Engineer: The target is an RNase H type-1 domain-containing protein from Gemmata, possibly just one domain of it: MDLGIFFDGLCEPINPGGTACYGYAIYGIGPVGKAVPGCGVFKAGAGMTNNVAEWIALGKALALVRAEKLRPDTVTIYGDSQLVINQLIGDFECNNERLREYRDRCLEHLTELACVWKAHWIPREQNVEADHLARAAYVGRIGRLLPERVKA

The starting binder is a nanobody of 122 residues: QVQLQESGGGLVQAGGSLRLSCAASGTISIINAMGWYRQAPGKERELVASIVIPGFKNYADSVKGRFTISRDNAKNTVYLQMNSLKPEDTAVYYCAVRALVSLLGPDEYDYWGQGTQVTVSS

How does it sit?

Analyst: All structures and binding effects here come from computation rather than measurement. Numbering runs sequentially along each chain, without an antibody scheme.

The binder's CDR2 covers a largely hydrophobic patch on the target's strands. Its V52 rests on target F6 and Y27, P54 on F6, Y78 and I122, and F56 on L3, G4, F6, Y27 and Y78. Binder I53 meets target Q126, while N58 and framework L47 lie against target V32, in a loop.

In CDR3, R98 packs against target Y27 and hydrogen-bonds to it and to the backbone of G33. Binder L100, L103 and L104 meet the target's helical V128, E129 and H132, respectively. This design is the first template, meaning the best so far, against which each mutant is judged.

Engineer: What does F56->Y in CDR2 do?

Analyst: It is predicted to diminish binding sharply. The phenylalanine lies among target L3, G4, F6, Y27 and Y78, and with tyrosine no reliable pose emerges. The only addition is a hydroxyl, so the site probably lacks either room or a partner for it.

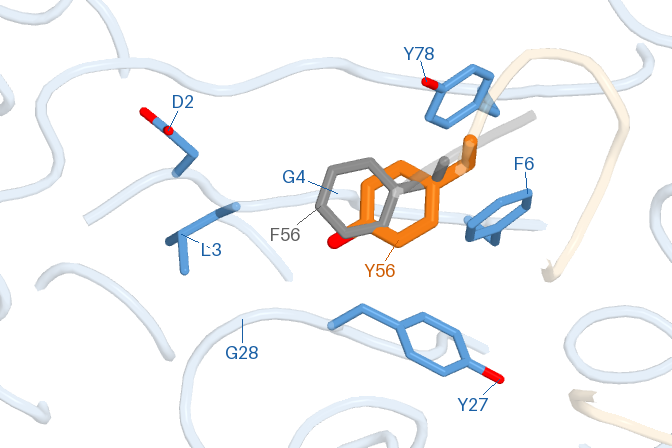
F56->Y beside target L3, G4, F6, Y27 and Y78, with the old side chain gray, the new one orange and target residues blue. Here and below, any dashes link polar atoms that lie close in one sampled model; the discussion ignores those that don't recur across predictions.

Engineer: And L103->S, in CDR3?

Analyst: That comes out behind in the prediction. Leucine packs against target E129, whereas the serine mutant has no dependable placement. Even glutamate offers a nonpolar stretch of side chain, which serine may be too short and polar to cover.

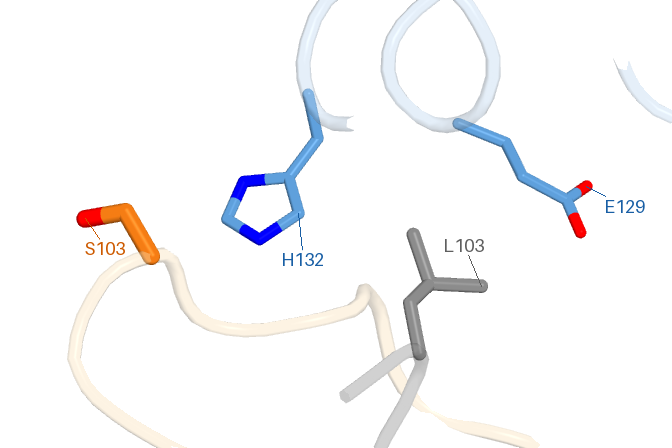
L103->S near target E129 and H132.

Engineer: What about N32->G in the binder's CDR1?

Analyst: The calculation strongly disfavors it. The asparagine only grazes target Y27 and E129, so lost contacts hardly explain why the mutant's pose is uncertain. Glycine may loosen the loop.

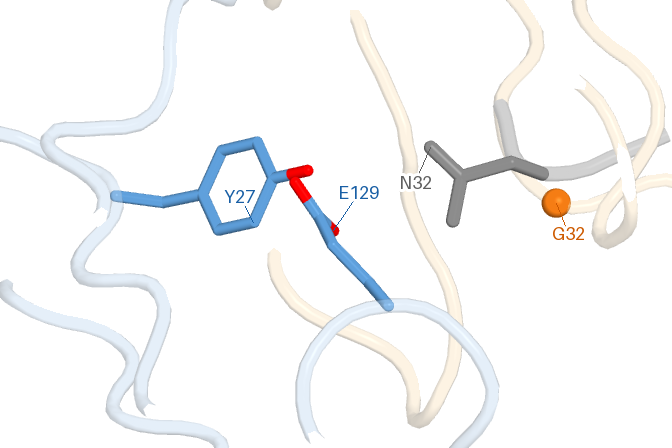
Binder N32->G near target Y27 and E129.

Engineer: How does I53->V + D107->L fare?

Analyst: The pair is predicted to destabilize the complex. In the template, CDR2's I53 rests on target Q126 and CDR3's D107 brushes target K34; the mutant yields no trustworthy pose. Shortening the first or removing a negative charge near lysine could each matter.

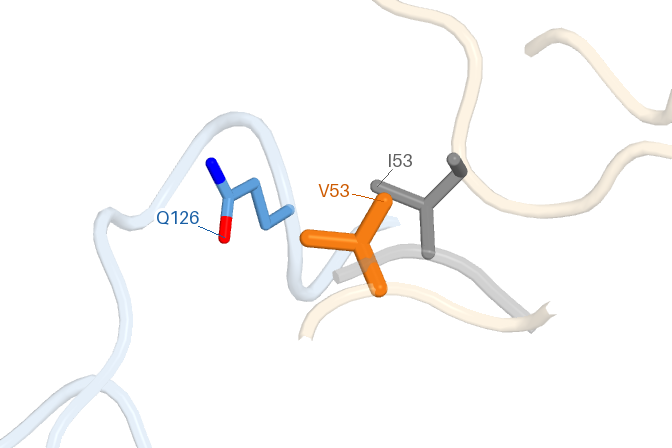
I53->V beside target Q126.

Engineer: What happens with Y59->S in CDR2?

Analyst: It is predicted to be damaging, and the mutant cannot be placed with confidence. Tyrosine makes only glancing contact with target V32, which explains little. Its ring might instead support the binder's own structure.

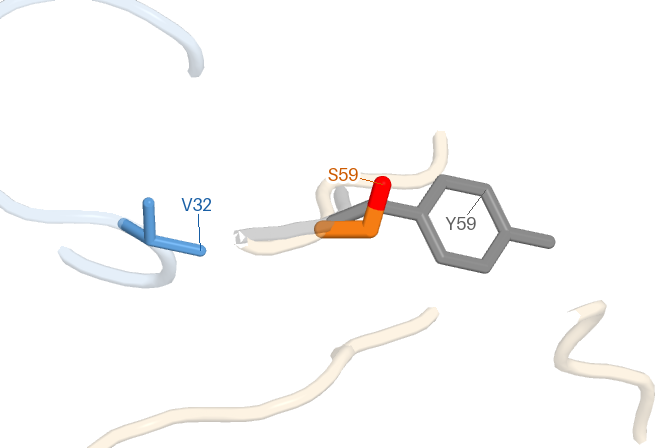
Y59->S near target V32.

Engineer: And V52->L + N58->D, both in CDR2?

Analyst: Together they are predicted to boost binding, and this mutant becomes the template. L52 keeps valine's partners, target F6 and Y27. D58 still lies on target V32 and adds a hydrogen bond to the backbone of G33. Binder F56 also gains packing on target D2 and a backbone hydrogen bond to Y78. A longer hydrophobe and a good hydrogen-bond acceptor may seat the loop better, though this mutant cannot divide the credit.

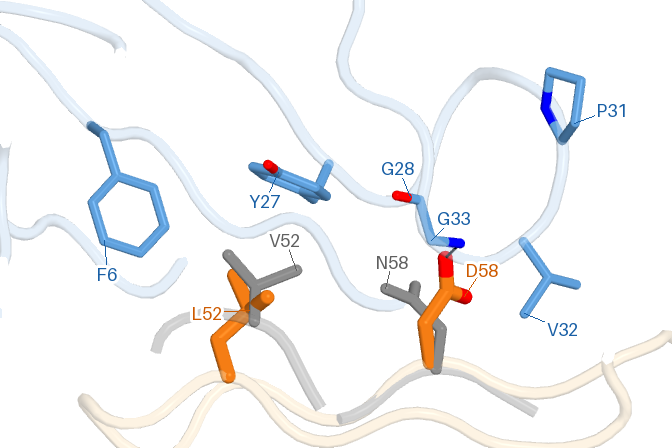
V52->L + N58->D among target F6, Y27, V32 and G33.

Engineer: What does V101->P do in CDR3?

Analyst: It is favored by the calculation and carried forward. Valine has no consistent target contact, but proline packs on target V128 and E129. Next door, binder S102 now hydrogen-bonds to the backbone of target A35 and, through both side chain and backbone, to E129. Binder R98 gives up its hydrogen bonds to target Y27 and G33. Proline restricts the backbone, which plausibly holds CDR3 in a shape that fits the helix.

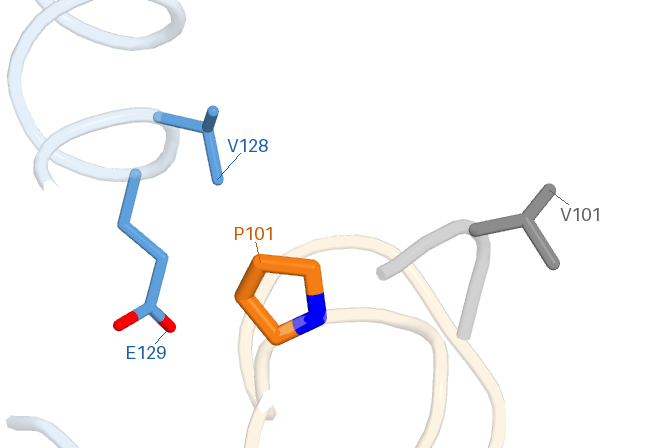
V101->P against target V128 and E129.

Engineer: And P101->N at the same position?

Analyst: That is predicted to diminish binding. The packing on target V128 and E129 disappears, the pose moves, and binder S102 loses its bonds to target A35 and E129. Binder R98 recovers its bond to target Y27, evidently without compensating. Neither valine nor asparagine holds a contact here, suggesting that proline's ring is what counts.

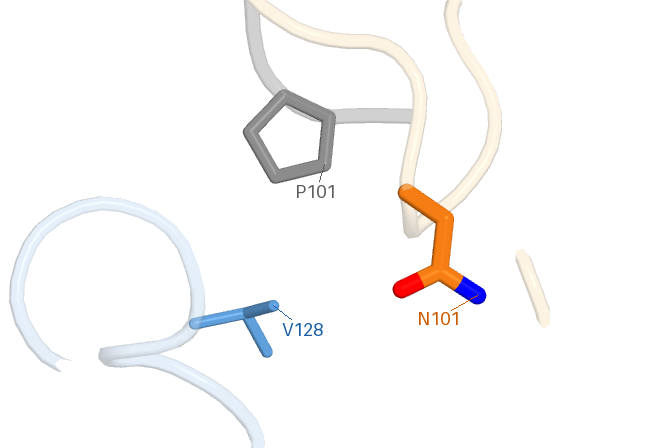
P101->N near target V128.

Engineer: How about F56->H + L104->F?

Analyst: This mutant comes out far behind in the prediction, with no credible pose. Histidine puts a smaller, polar ring into F56's site by target L3, Y27 and Y78, while phenylalanine adds bulk where CDR3's L104 meets target H132. The tyrosine result makes position 56 a suspect, but either edit could contribute.

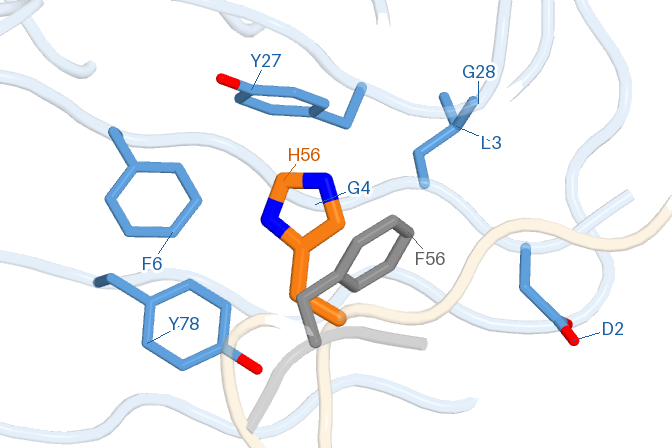
F56->H beside target L3, G4, Y27 and Y78.

Engineer: What of L52->V + F56->M?

Analyst: The pair is predicted to destabilize the complex severely. V52 still meets target F6 and Y27. Methionine packs on target G4, F6, Y27 and Y78, but lacks phenylalanine's contacts with D2 and L3 and its backbone bond to Y78. In CDR3, S102 and L103 lose hydrogen bonds to target E129, and S102 its bond to A35. A flexible chain may substitute poorly for a flat ring, although the return to valine clouds that reading.

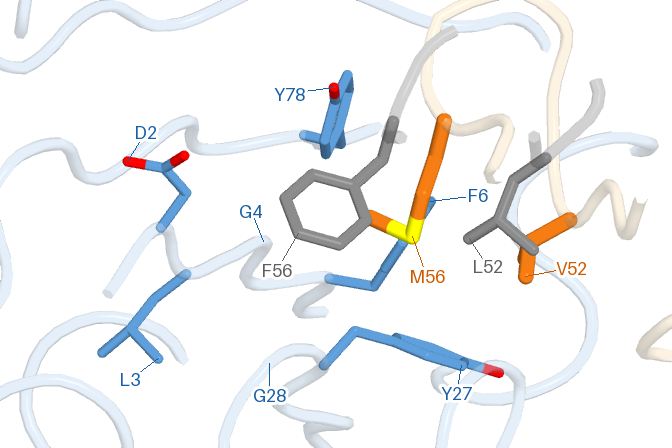
L52->V + F56->M among target L3, G4, F6, Y27 and Y78.

Engineer: And P54->T + S102->D?

Analyst: They are predicted to be highly damaging, and no convincing pose results. CDR2 gives up the proline that sits on target F6, Y78 and I122. CDR3 trades the serine bonded to target A35 and E129 for a carboxylate that E129 would probably repel. Either could be responsible.

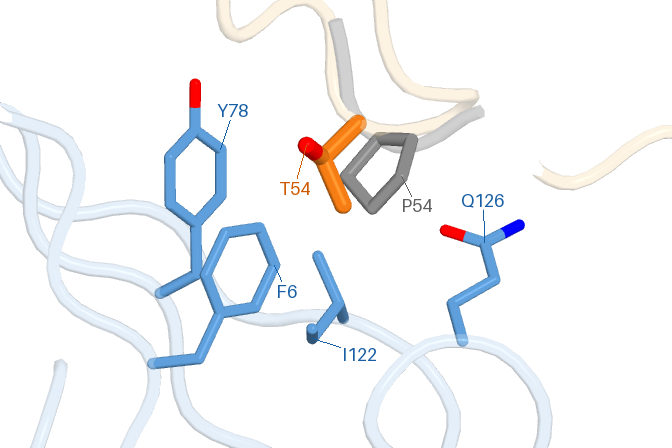
P54->T beside target F6, Y78 and I122.

Engineer: What if the only edit is D58->N?

Analyst: The calculation disfavors that reversal. Asparagine touches target G33 but loses aspartate's hydrogen bond to its backbone and the packing on V32. Binder R98 regains bonds to target Y27 and G33, while S102 loses its bond to A35 and its backbone bond to E129. Binder F56 swaps target D2 for F6. Aspartate therefore contributes in its own right in this template, perhaps as the stronger hydrogen-bond acceptor.

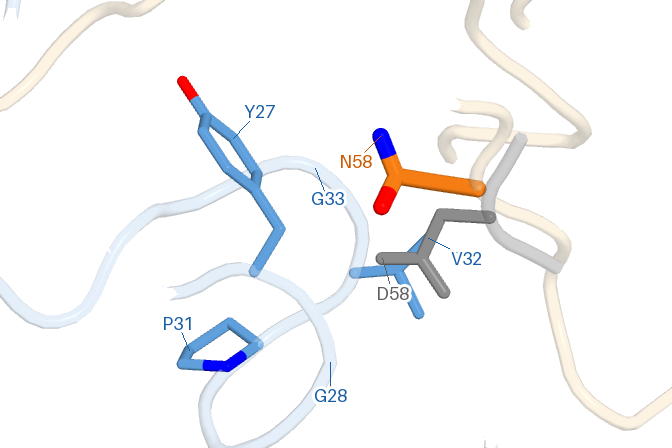
D58->N beside target V32 and G33.

Engineer: How does L104->V + D107->Y in CDR3 turn out?

Analyst: It comes out behind in the prediction. The shorter valine no longer reaches target H132. In this template D107 forms a salt bridge with target K34, and tyrosine keeps the packing but cannot supply the charge. Binder S102 also loses its bond to target A35, though R98 gains one to G33. Reach and charge may both matter.

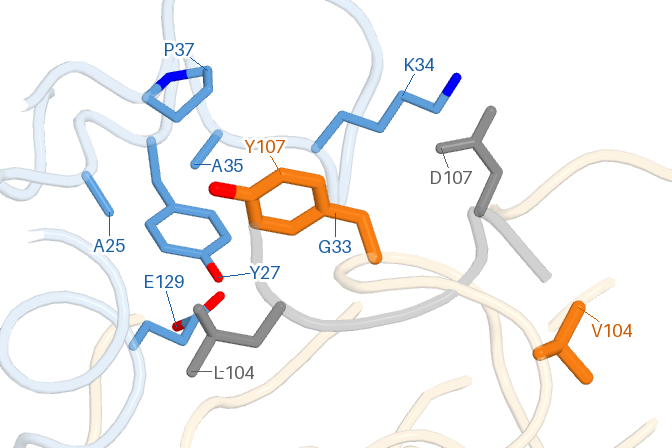
L104->V + D107->Y, with target K34, A35, P37 and E129 drawn.

Engineer: What about P54->T + F56->R?

Analyst: That is predicted to diminish binding greatly, leaving the pose undetermined. Both original residues cover the hydrophobic patch around target Y78. A hydroxyl and a positive charge would probably be costly to bury there, though their effects cannot be separated.

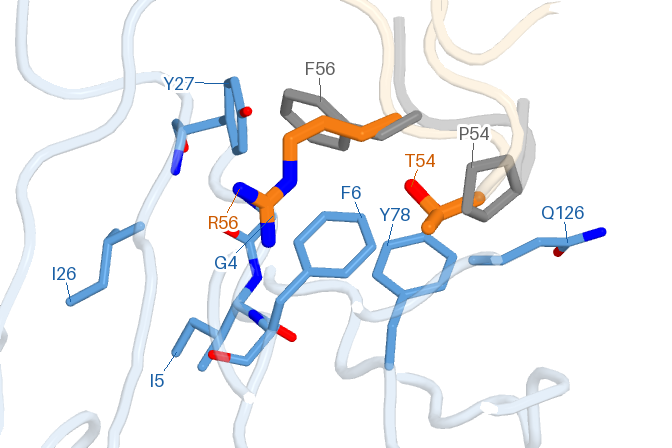
P54->T + F56->R near target F6, Y27 and Y78.

Engineer: And D58->S + L103->I?

Analyst: The combination is predicted to destabilize the complex. Serine merely skims target V32 and G33, without aspartate's hydrogen bond. L103 in this template packs on target A35, P37 and E129 and bonds to E129 through its backbone; isoleucine retains only the E129 packing and picks up L133. Binder S102 loses its bond to target A35 too. Branching near the backbone may fit less well, but the loss of aspartate could suffice.

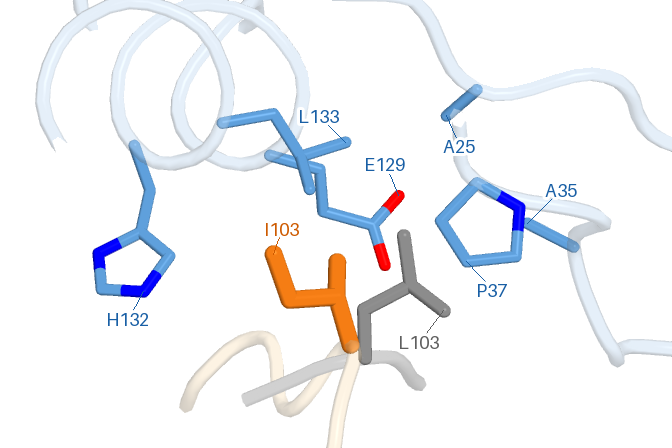
L103->I among target A35, P37, E129 and L133.

Engineer: What does P54->S + D58->Y do?

Analyst: It is heavily disfavored by the calculation, and no reliable pose is found. Serine probably covers target F6, Y78 and I122 less well than proline, and tyrosine puts a bulky ring where aspartate bonds to target G33. Each mutant replacing P54 carries another edit, so proline's importance remains an inference.

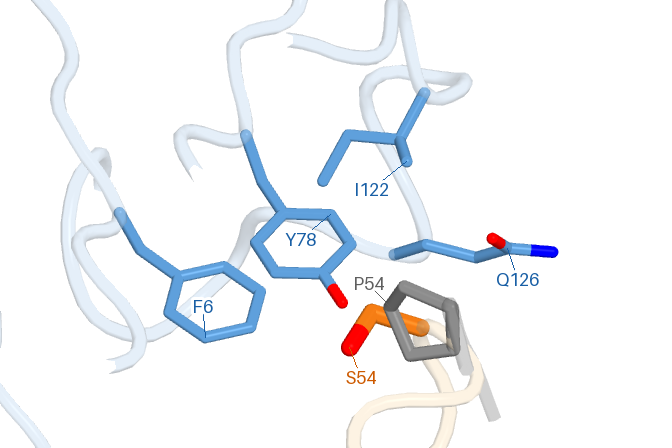
P54->S beside target F6, Y78 and I122.

Engineer: How about S50->V + Y109->F?

Analyst: This pair is predicted to be advantageous and becomes the template. In CDR2, valine only brushes target V32 and G33, as serine does. In CDR3, neither residue at 109 has a lasting target contact. Binder R98 regains its hydrogen bond to the backbone of target G33, but the edited residues' own contacts do not explain the gain. Both edits remove a hydroxyl, which might improve packing within the binder.

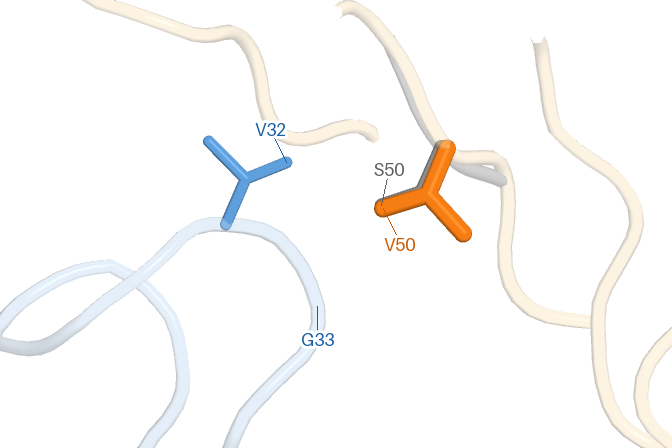
S50->V near target V32 and G33.

Engineer: And P101->Y + S102->E?

Analyst: They are predicted to be very damaging, with no dependable pose. Tyrosine replaces the compact ring on target V128 and E129, and glutamate puts a negative charge where serine bonds to target A35 and E129. Lost loop shape and charge repulsion are both plausible causes.

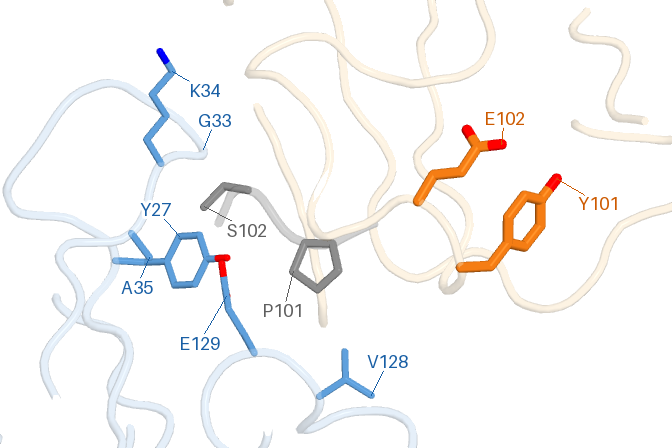
P101->Y + S102->E near target A35, V128 and E129.

Engineer: Which design is best overall?

Analyst: The one carrying S50->V + V52->L + N58->D + V101->P + Y109->F. It comes out far ahead of the start in the prediction, with a confidently modelled interface: QVQLQESGGGLVQAGGSLRLSCAASGTISIINAMGWYRQAPGKERELVAVILIPGFKDYADSVKGRFTISRDNAKNTVYLQMNSLKPEDTAVYYCAVRALPSLLGPDEFDYWGQGTQVTVSS

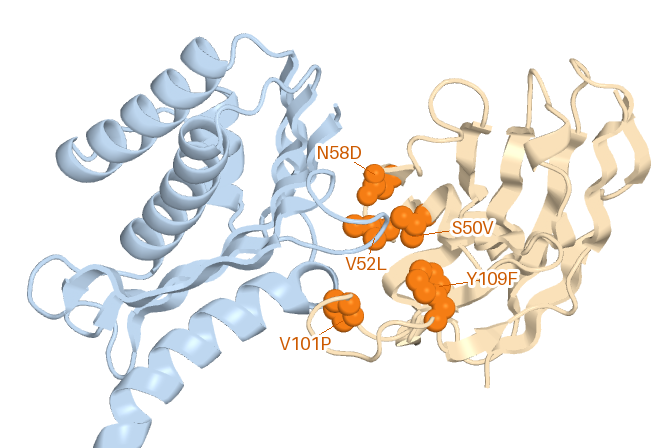
The whole final complex, with the target pale blue, the binder pale orange and side chains differing from the start as orange spheres.

Engineer: So what does this target want from a binder?

Analyst: The predictions favor nonpolar CDR2 side chains, L52, P54 and especially F56, over the patch around target F6, Y27 and Y78, with I53 against target Q126. At the target's V32 and G33 loop, they favor D58 as a hydrogen-bond acceptor, accompanied by L47 packing and a bond from R98.

In CDR3, they favor P101 against the target's helix, a small neutral S102 bonding to target A35 and E129, leucines at 103 and 104, and an acidic D107 opposite target K34. V50 and F109 are favored as a pair.

They argue against even an added hydroxyl at binder position 56, and against stripping binder N32, Y59 or L103 down to small side chains. Polar replacements at 54 and acids at 102 also look unfavorable, though that evidence comes only from paired edits.